# Nanobody mutations against a YgjP-like metallopeptidase domain-containing protein

Target sequence: MSSLIYLQGYPESLLSQVRTLIEQQRLAEVIHQRYPSAHGITSDKALYDYALDIKNQALRNAPPLNKVIYDSKIKVMKHALGLHTAISRVQGGKLKAKAEIRVATIFRQAPEAFLRMIVVHELAHIKEKDHNKAFYQLCCHMEPQYHQLEFDTRLWLTAQALEGHAG

Starting nanobody, numbered sequentially: DVQLQESGGGSVQAGGSLTLSCTASGLNRGFSFMGWYRQAPGKERELIATINFDGTTSYKDSVQGRFIITRDNTGDNTKSTVTLQMNRLKPEDTAVYYCNTYDLSTRKETWGQGTRVTVSS

This is the structural model for those sequences.
């Protein structure tokens, strides 16, 4: 069954428990009970201010944040944590890189915890290109619950995909 | 880091009951999944019961109807006690019983040290 594409990389013991919730039609319900409210950060300006606040608190030495937008061309892909996002570019020599972050529009309607996770994820990419130990250390520095929020976001994406394919 | 401690093992005659307990600490504040495994001498460790964060359970056929797994979480879900009530015990249930969870921060399964259960005829 390919319904667990956003959860690749987790052990079978964990995936079997998620399948139980799906079979019982309870996955969306339990996510909603824990994360009942969508955030109000719906404009690109609000998203930029949101990301900038996190950057200023935790990544003061990182390159300037030039643009943060919701982008309908960004698709959620399974092997990149189920996410396609714009990554900052480090320009060679003495030129300052200008970081751009593009967030998939599905996150416009998400609980804030999941938007926070994806913004933290993309901010960490300003300094760490790969998903290595240093990258995750930055994520956890910005958000101590990062790994749990990533898992919960992947559950939410799974629930969204099941509803979208039901029609 | 997540830490697990099992207790409640011991010796009992066939037909008896035992209650195992697993105290987990250092859990993240989200969805967490916990299970009981056992390992009989000379055999592979096997999953016998699981419980999701919402109380949904699953059992191996050999223990279905005899074993009951329950879970009690703290209000913030960073601590959890998982209990395995074992009824109508058989000599075949003799094993070391292990509590298990997946630690999302280290990306590794975390195991307790085990508690021994011996069922005599």

All structures and binding outcomes here are computed predictions, not measurements.

## Around the three binding loops

Step 1 is G30N+S105G, whose predicted binding roughly parallels that of the starting design. Binder position 30 in CDR1 and position 105 in CDR3 only graze the target, before and after. The nanobody shifts, gaining framework contacts with target S13 and S16 but losing a backbone hydrogen bond to target R34. The starting design remains the incumbent.

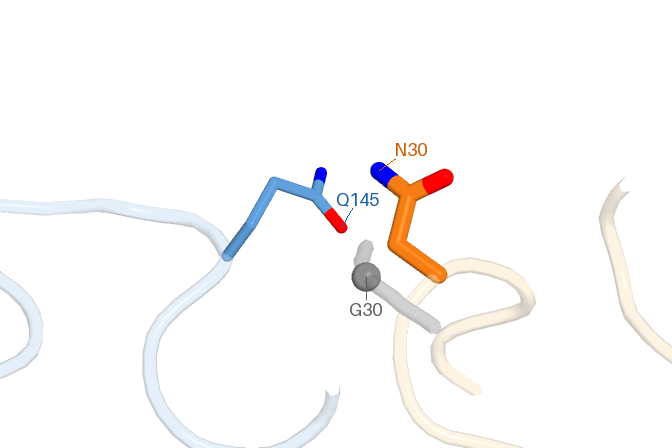
G30N near target Q145, with the old binder laid onto the new pose (old side chain gray, new orange, target blue). Throughout, dashed lines are the polar contacts of just the one model drawn; the text goes by what most predictions agree on, which may be fewer bonds.

Step 2, D54I+S58T+S105H, is predicted to strengthen binding and becomes the incumbent. In CDR2, I54 gives up the aspartate's salt bridge to target R26 but keeps contact with target V30, a natural partner for a hydrophobic side chain. Binder T58 newly reaches target T20, while H105 in CDR3 brushes target C140 and H147. No single mutation can take the credit.

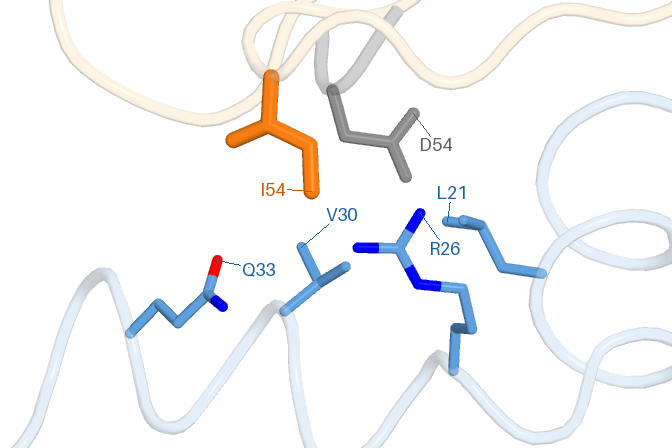
D54I with target L21, R26, V30 and Q33.

Step 3 is N28Q+T57A, with a positive predicted binding outlook, and both mutations carry forward. Binder N28 only skims target Q145 and Q148. Glutamine, one methylene longer, rests against both and hydrogen-bonds to the backbone of target P144. Binder position 57 merely loses a faint contact with target Q24, so Q28 is the likelier contributor, though this step does not isolate it.

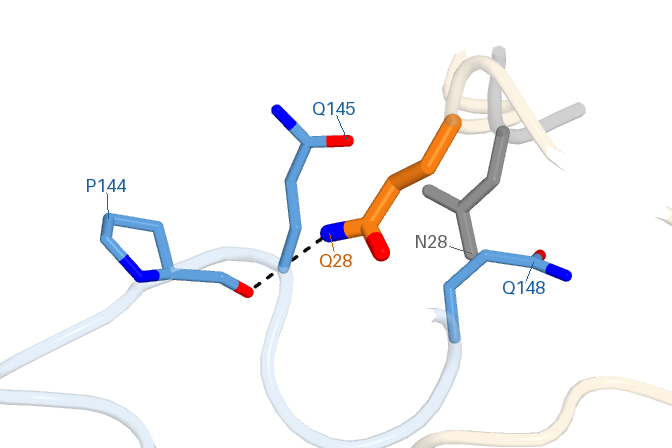
N28Q with target P144, Q145 and Q148.

## CDR1 and CDR2 near target V30 and R34

In step 4, with F53Q, modelled binding comes out weaker than for the incumbent. The CDR2 phenylalanine lies against target R34, whereas glutamine finds no stable partner. The hydrogen bond from binder Q28 to target P144 also disappears. The ring probably offers a broad packing surface that a flexible amide cannot replace.

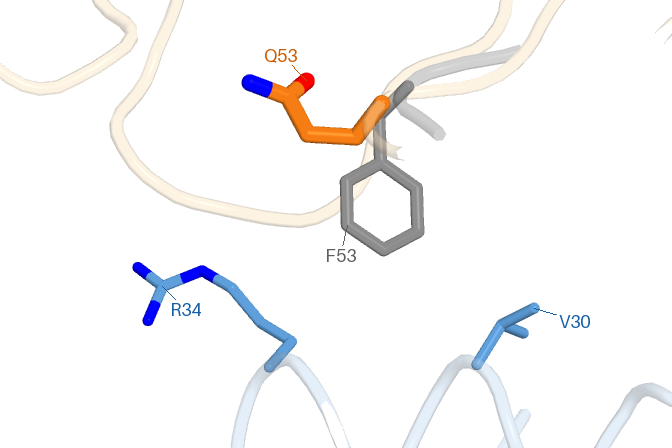
F53Q with target V30 and R34.

In step 5, the R29F+F31L+T56F variant's predicted engagement with the target fades. Binder F31 nestles among target V30, I31, R34, D152 and L155, but leucine only grazes target Q148. Binder F29 lacks the arginine's backbone hydrogen bond to target R34. Although F56 in CDR2 settles against target R26 and V30, the pose moves and binder Q28 loses its hold. Removing the F31 ring is a plausible cause, but it is not tested alone.

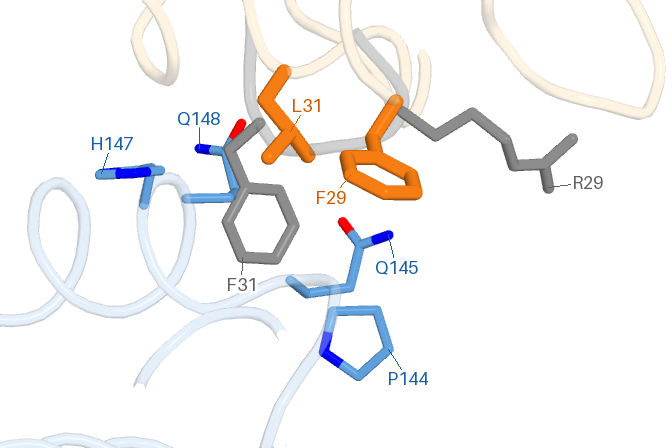
F31L and R29F near target P144, Q145, H147 and Q148, with the old binder laid onto the new pose.

Given N52H in step 6, the variant is expected to fall short of the incumbent in binding. The CDR2 asparagine lightly touches target Q17 and L21, while histidine leans on target V30. The nanobody repositions and its Q28 contacts break, suggesting that a ring here is hard to accommodate.

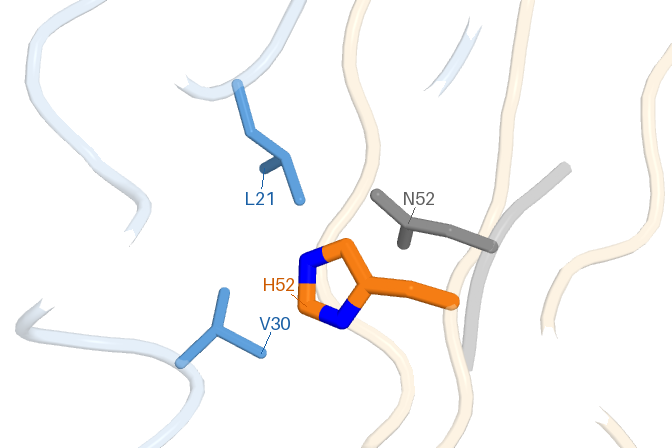
N52H with target L21 and V30.

## CDR3 and the target surface from P11 to L21

In step 7, the D103N variant outperforms the incumbent in predicted binding and replaces it. Neither residue at this CDR3 position makes lasting contact with the target. Over in CDR2, F53 gains contact with target L21, and I54 with target R26. Removing the negative charge may act indirectly, but the local contacts do not explain the gain.

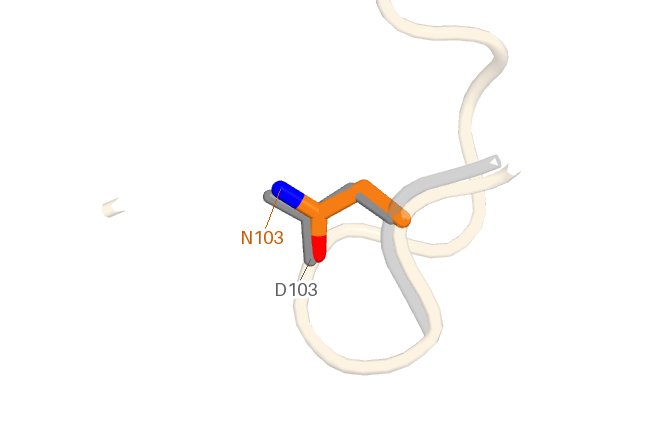
D103N, with no target residue close enough to draw.

Step 8, R29Y+F33M+Y102A, is predicted to weaken binding greatly. Binder F33 spans target L14, Q17, V18, L21 and F151, of which methionine keeps only L14 and Q17. Binder Y29 loses the backbone hydrogen bonds to target R34 and Q145, while binder A102 still touches target P11 and L14. The pose shifts too. Poorer coverage of this largely hydrophobic patch may contribute, though the mutations' effects cannot be separated.

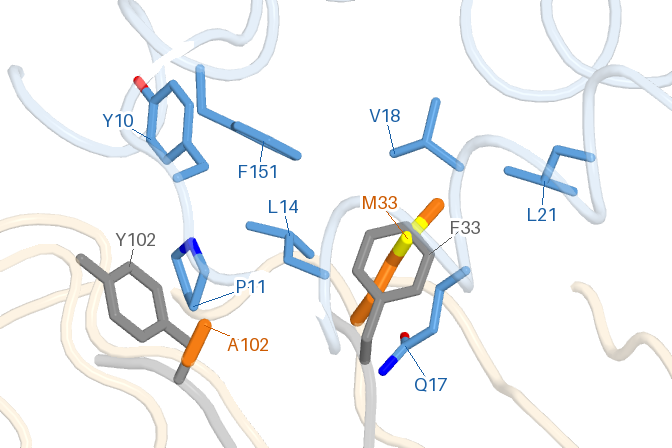
F33M and Y102A with target residues including P11, L14, Q17, L21 and F151.

## CDR2 at target L21, CDR1 at target P144

Step 9 tries F53Q on the new incumbent, and the computed binding outlook is strongly negative. Binder F53 now sits on target L21 and V30, and glutamine again holds on to nothing. Binder Q28 also loses its bond to target P144. A polar amide is a poor match for these aliphatic side chains, and the losses in both backgrounds suggest that the ring's packing matters.

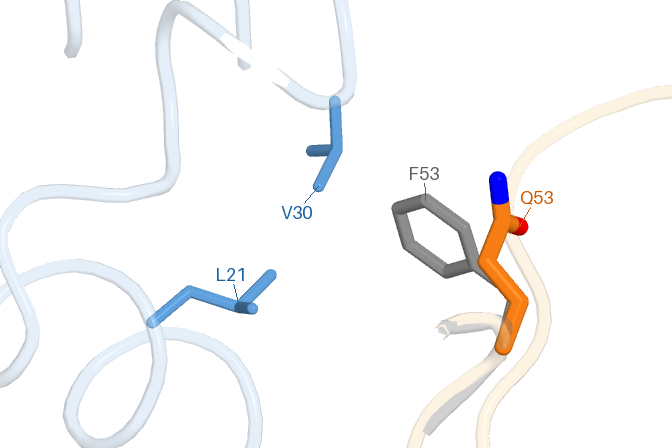
F53Q with target L21 and V30.

In step 10, with N52F, predicted binding comes out weaker than for the incumbent. Phenylalanine extends this CDR2 position's reach from target L21 to Q17 and V18 as well. However, the nanobody moves and its Q28 contacts are lost. As with histidine, added bulk seems to buy local packing at the expense of the overall fit.

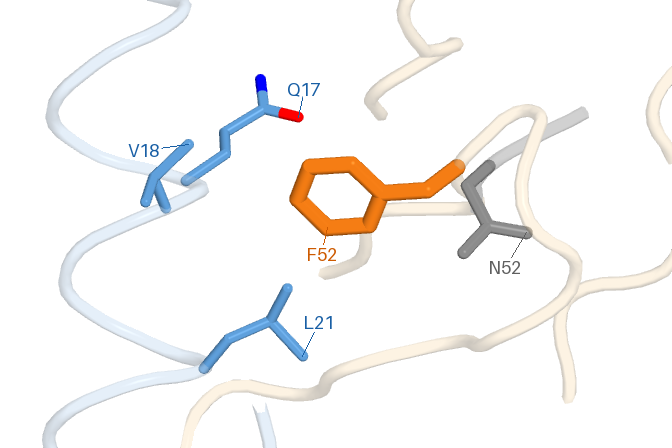
N52F with target Q17, V18 and L21, with the old binder laid onto the new pose.

In step 11, the Q28I variant's modelled engagement fades sharply. Isoleucine has no amide to hydrogen-bond to the backbone of target P144, and it also loses the packing against target Q145 and Q148. Neighboring binder R29 gives up its backbone bond to target R34. This single mutation supports the idea that Q28 anchors CDR1.

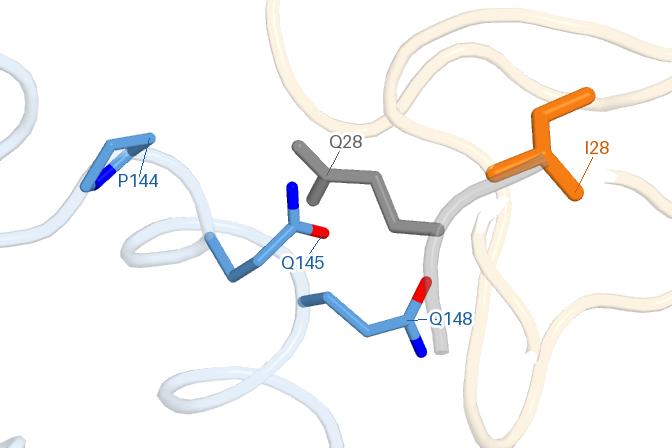
Q28I with target P144, Q145 and Q148.

## Around target S13 and H147

Given Y102F+H105S+E109Q in step 12, the variant is expected to bind less well than the incumbent. In CDR3, F102 keeps target P11 and L14 and adds target Y10, and S105 still meets target H147. Binder Q109, however, lacks the glutamate's hydrogen bond to target S13. That is the most visible loss, although the other mutations may share responsibility.

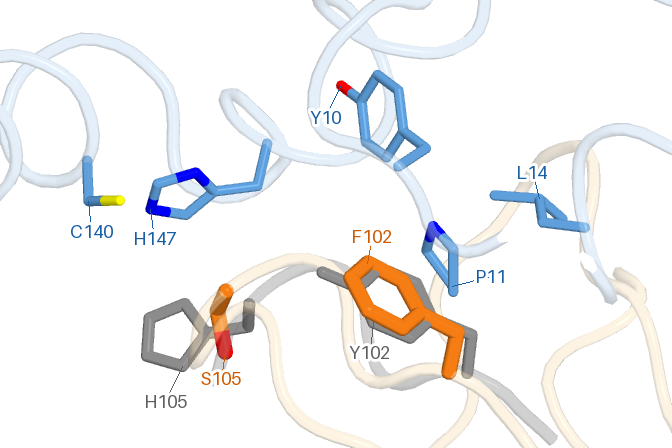
Y102F and H105S with target Y10, P11, L14, C140 and H147.

In step 13, L104P+R107M underperforms the incumbent in predicted binding by a wide margin. Binder P104 keeps target H147, Q148 and F151 but loses target Y10, and proline may also constrain CDR3. Binder M107 drops the arginine's light contacts, including one with the acidic target E150. Binder Q28 trades its hydrogen bond to target P144 for one to target Q145. Either mutation could drive the decline.

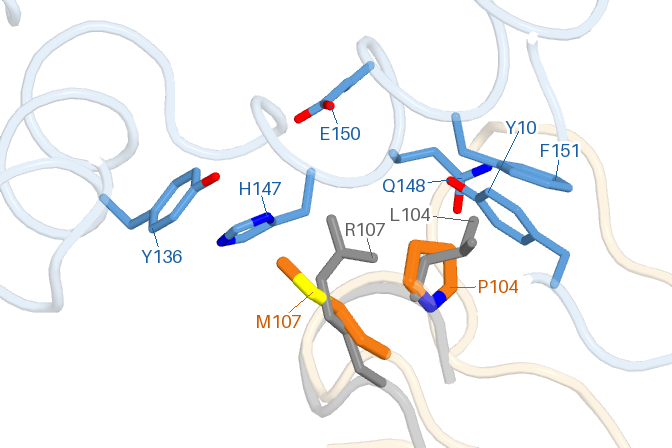
L104P and R107M with target Y10, Y136, H147, Q148, E150 and F151.

Step 14, T50K, is expected to weaken binding. The CDR2 lysine keeps the threonine's contact with target Q17 and adds a hydrogen bond to target S16, so the contacts do not explain the result. Confining a long, charged side chain may cost more than the bond returns.

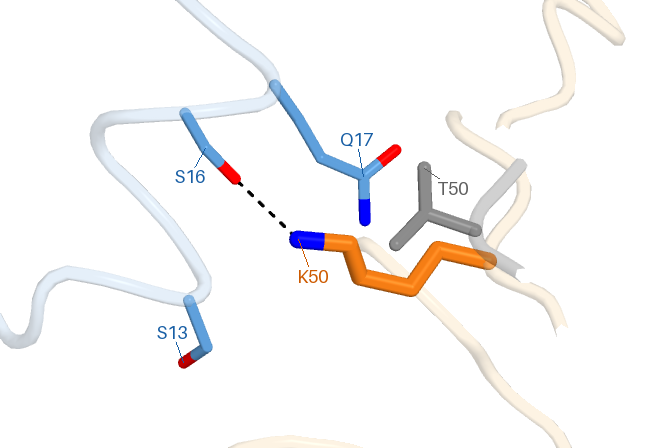
T50K with target S13, S16 and Q17.

Step 15 is E109L, and its predicted binding outlook is negative. Leucine cannot accept the hydrogen bond that the CDR3 glutamate forms with target S13, and only brushes that residue. Since glutamine also loses this bond, the site seems to prefer a carboxylate.

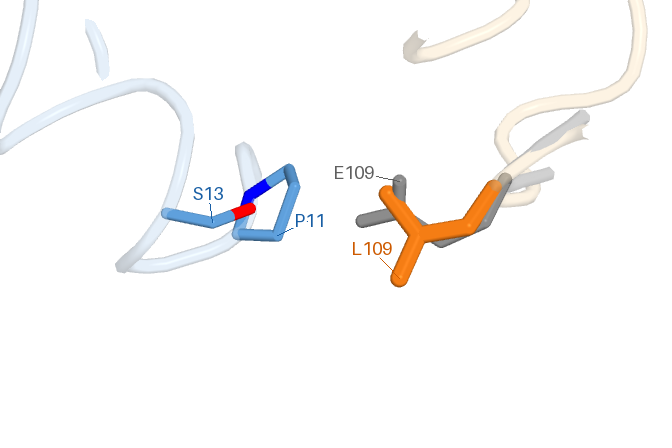
E109L with target P11 and S13.

In step 16, with H105L, computed binding comes out far weaker than for the incumbent. Binder H105 rests against target H147, which leucine hardly reaches, and binder Q28 loses its bond to target P144. A flat, polar ring may suit this site better than a branched aliphatic group.

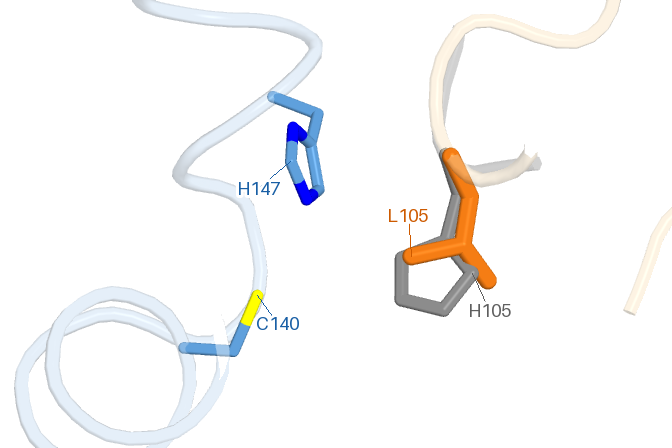
H105L with target C140 and H147.

## The whole interface

The best design is the incumbent from step 7, carrying N28Q+D54I+T57A+S58T+D103N+S105H. It is predicted to bind far better than the starting design, with moderate confidence in the modelled interface.

Final sequence: DVQLQESGGGSVQAGGSLTLSCTASGLQRGFSFMGWYRQAPGKERELIATINFIGTATYKDSVQGRFIITRDNTGDNTKSTVTLQMNRLKPEDTAVYYCNTYNLHTRKETWGQGTRVTVSS

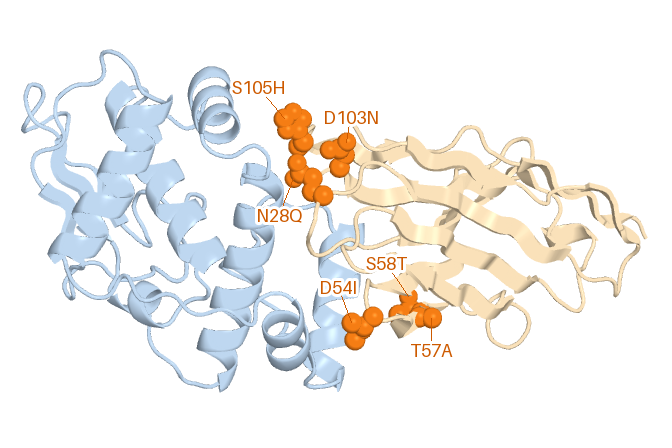
The final complex, with the target pale blue, the binder pale orange and side chains that differ from the start as orange spheres.

The predictions favor a hydrophobic, largely aromatic center. Binder F31 sits among target V30, I31, Y35 and L155, and binder F33 covers target L14, V18, L21 and F151. In CDR2, F53 and I54 meet target L21 and V30. In CDR3, Y102 lies on target P11 and L14, and L104 on target Y10 and F151. Of these binder residues, only F53 is tested by itself.

Around that center, they favor polar binder residues: glutamine at 28 for the target P144 backbone, histidine at 105 against target H147, glutamate at 109 for target S13, and asparagine over aspartate at 103.

They disfavor rings at binder position 52, lysine at 50, glutamine at 53, and the aliphatic replacements tried at 28, 105 and 109. New local contacts appear to be a poor trade when they come with pulling binder Q28 off the target's P144 loop.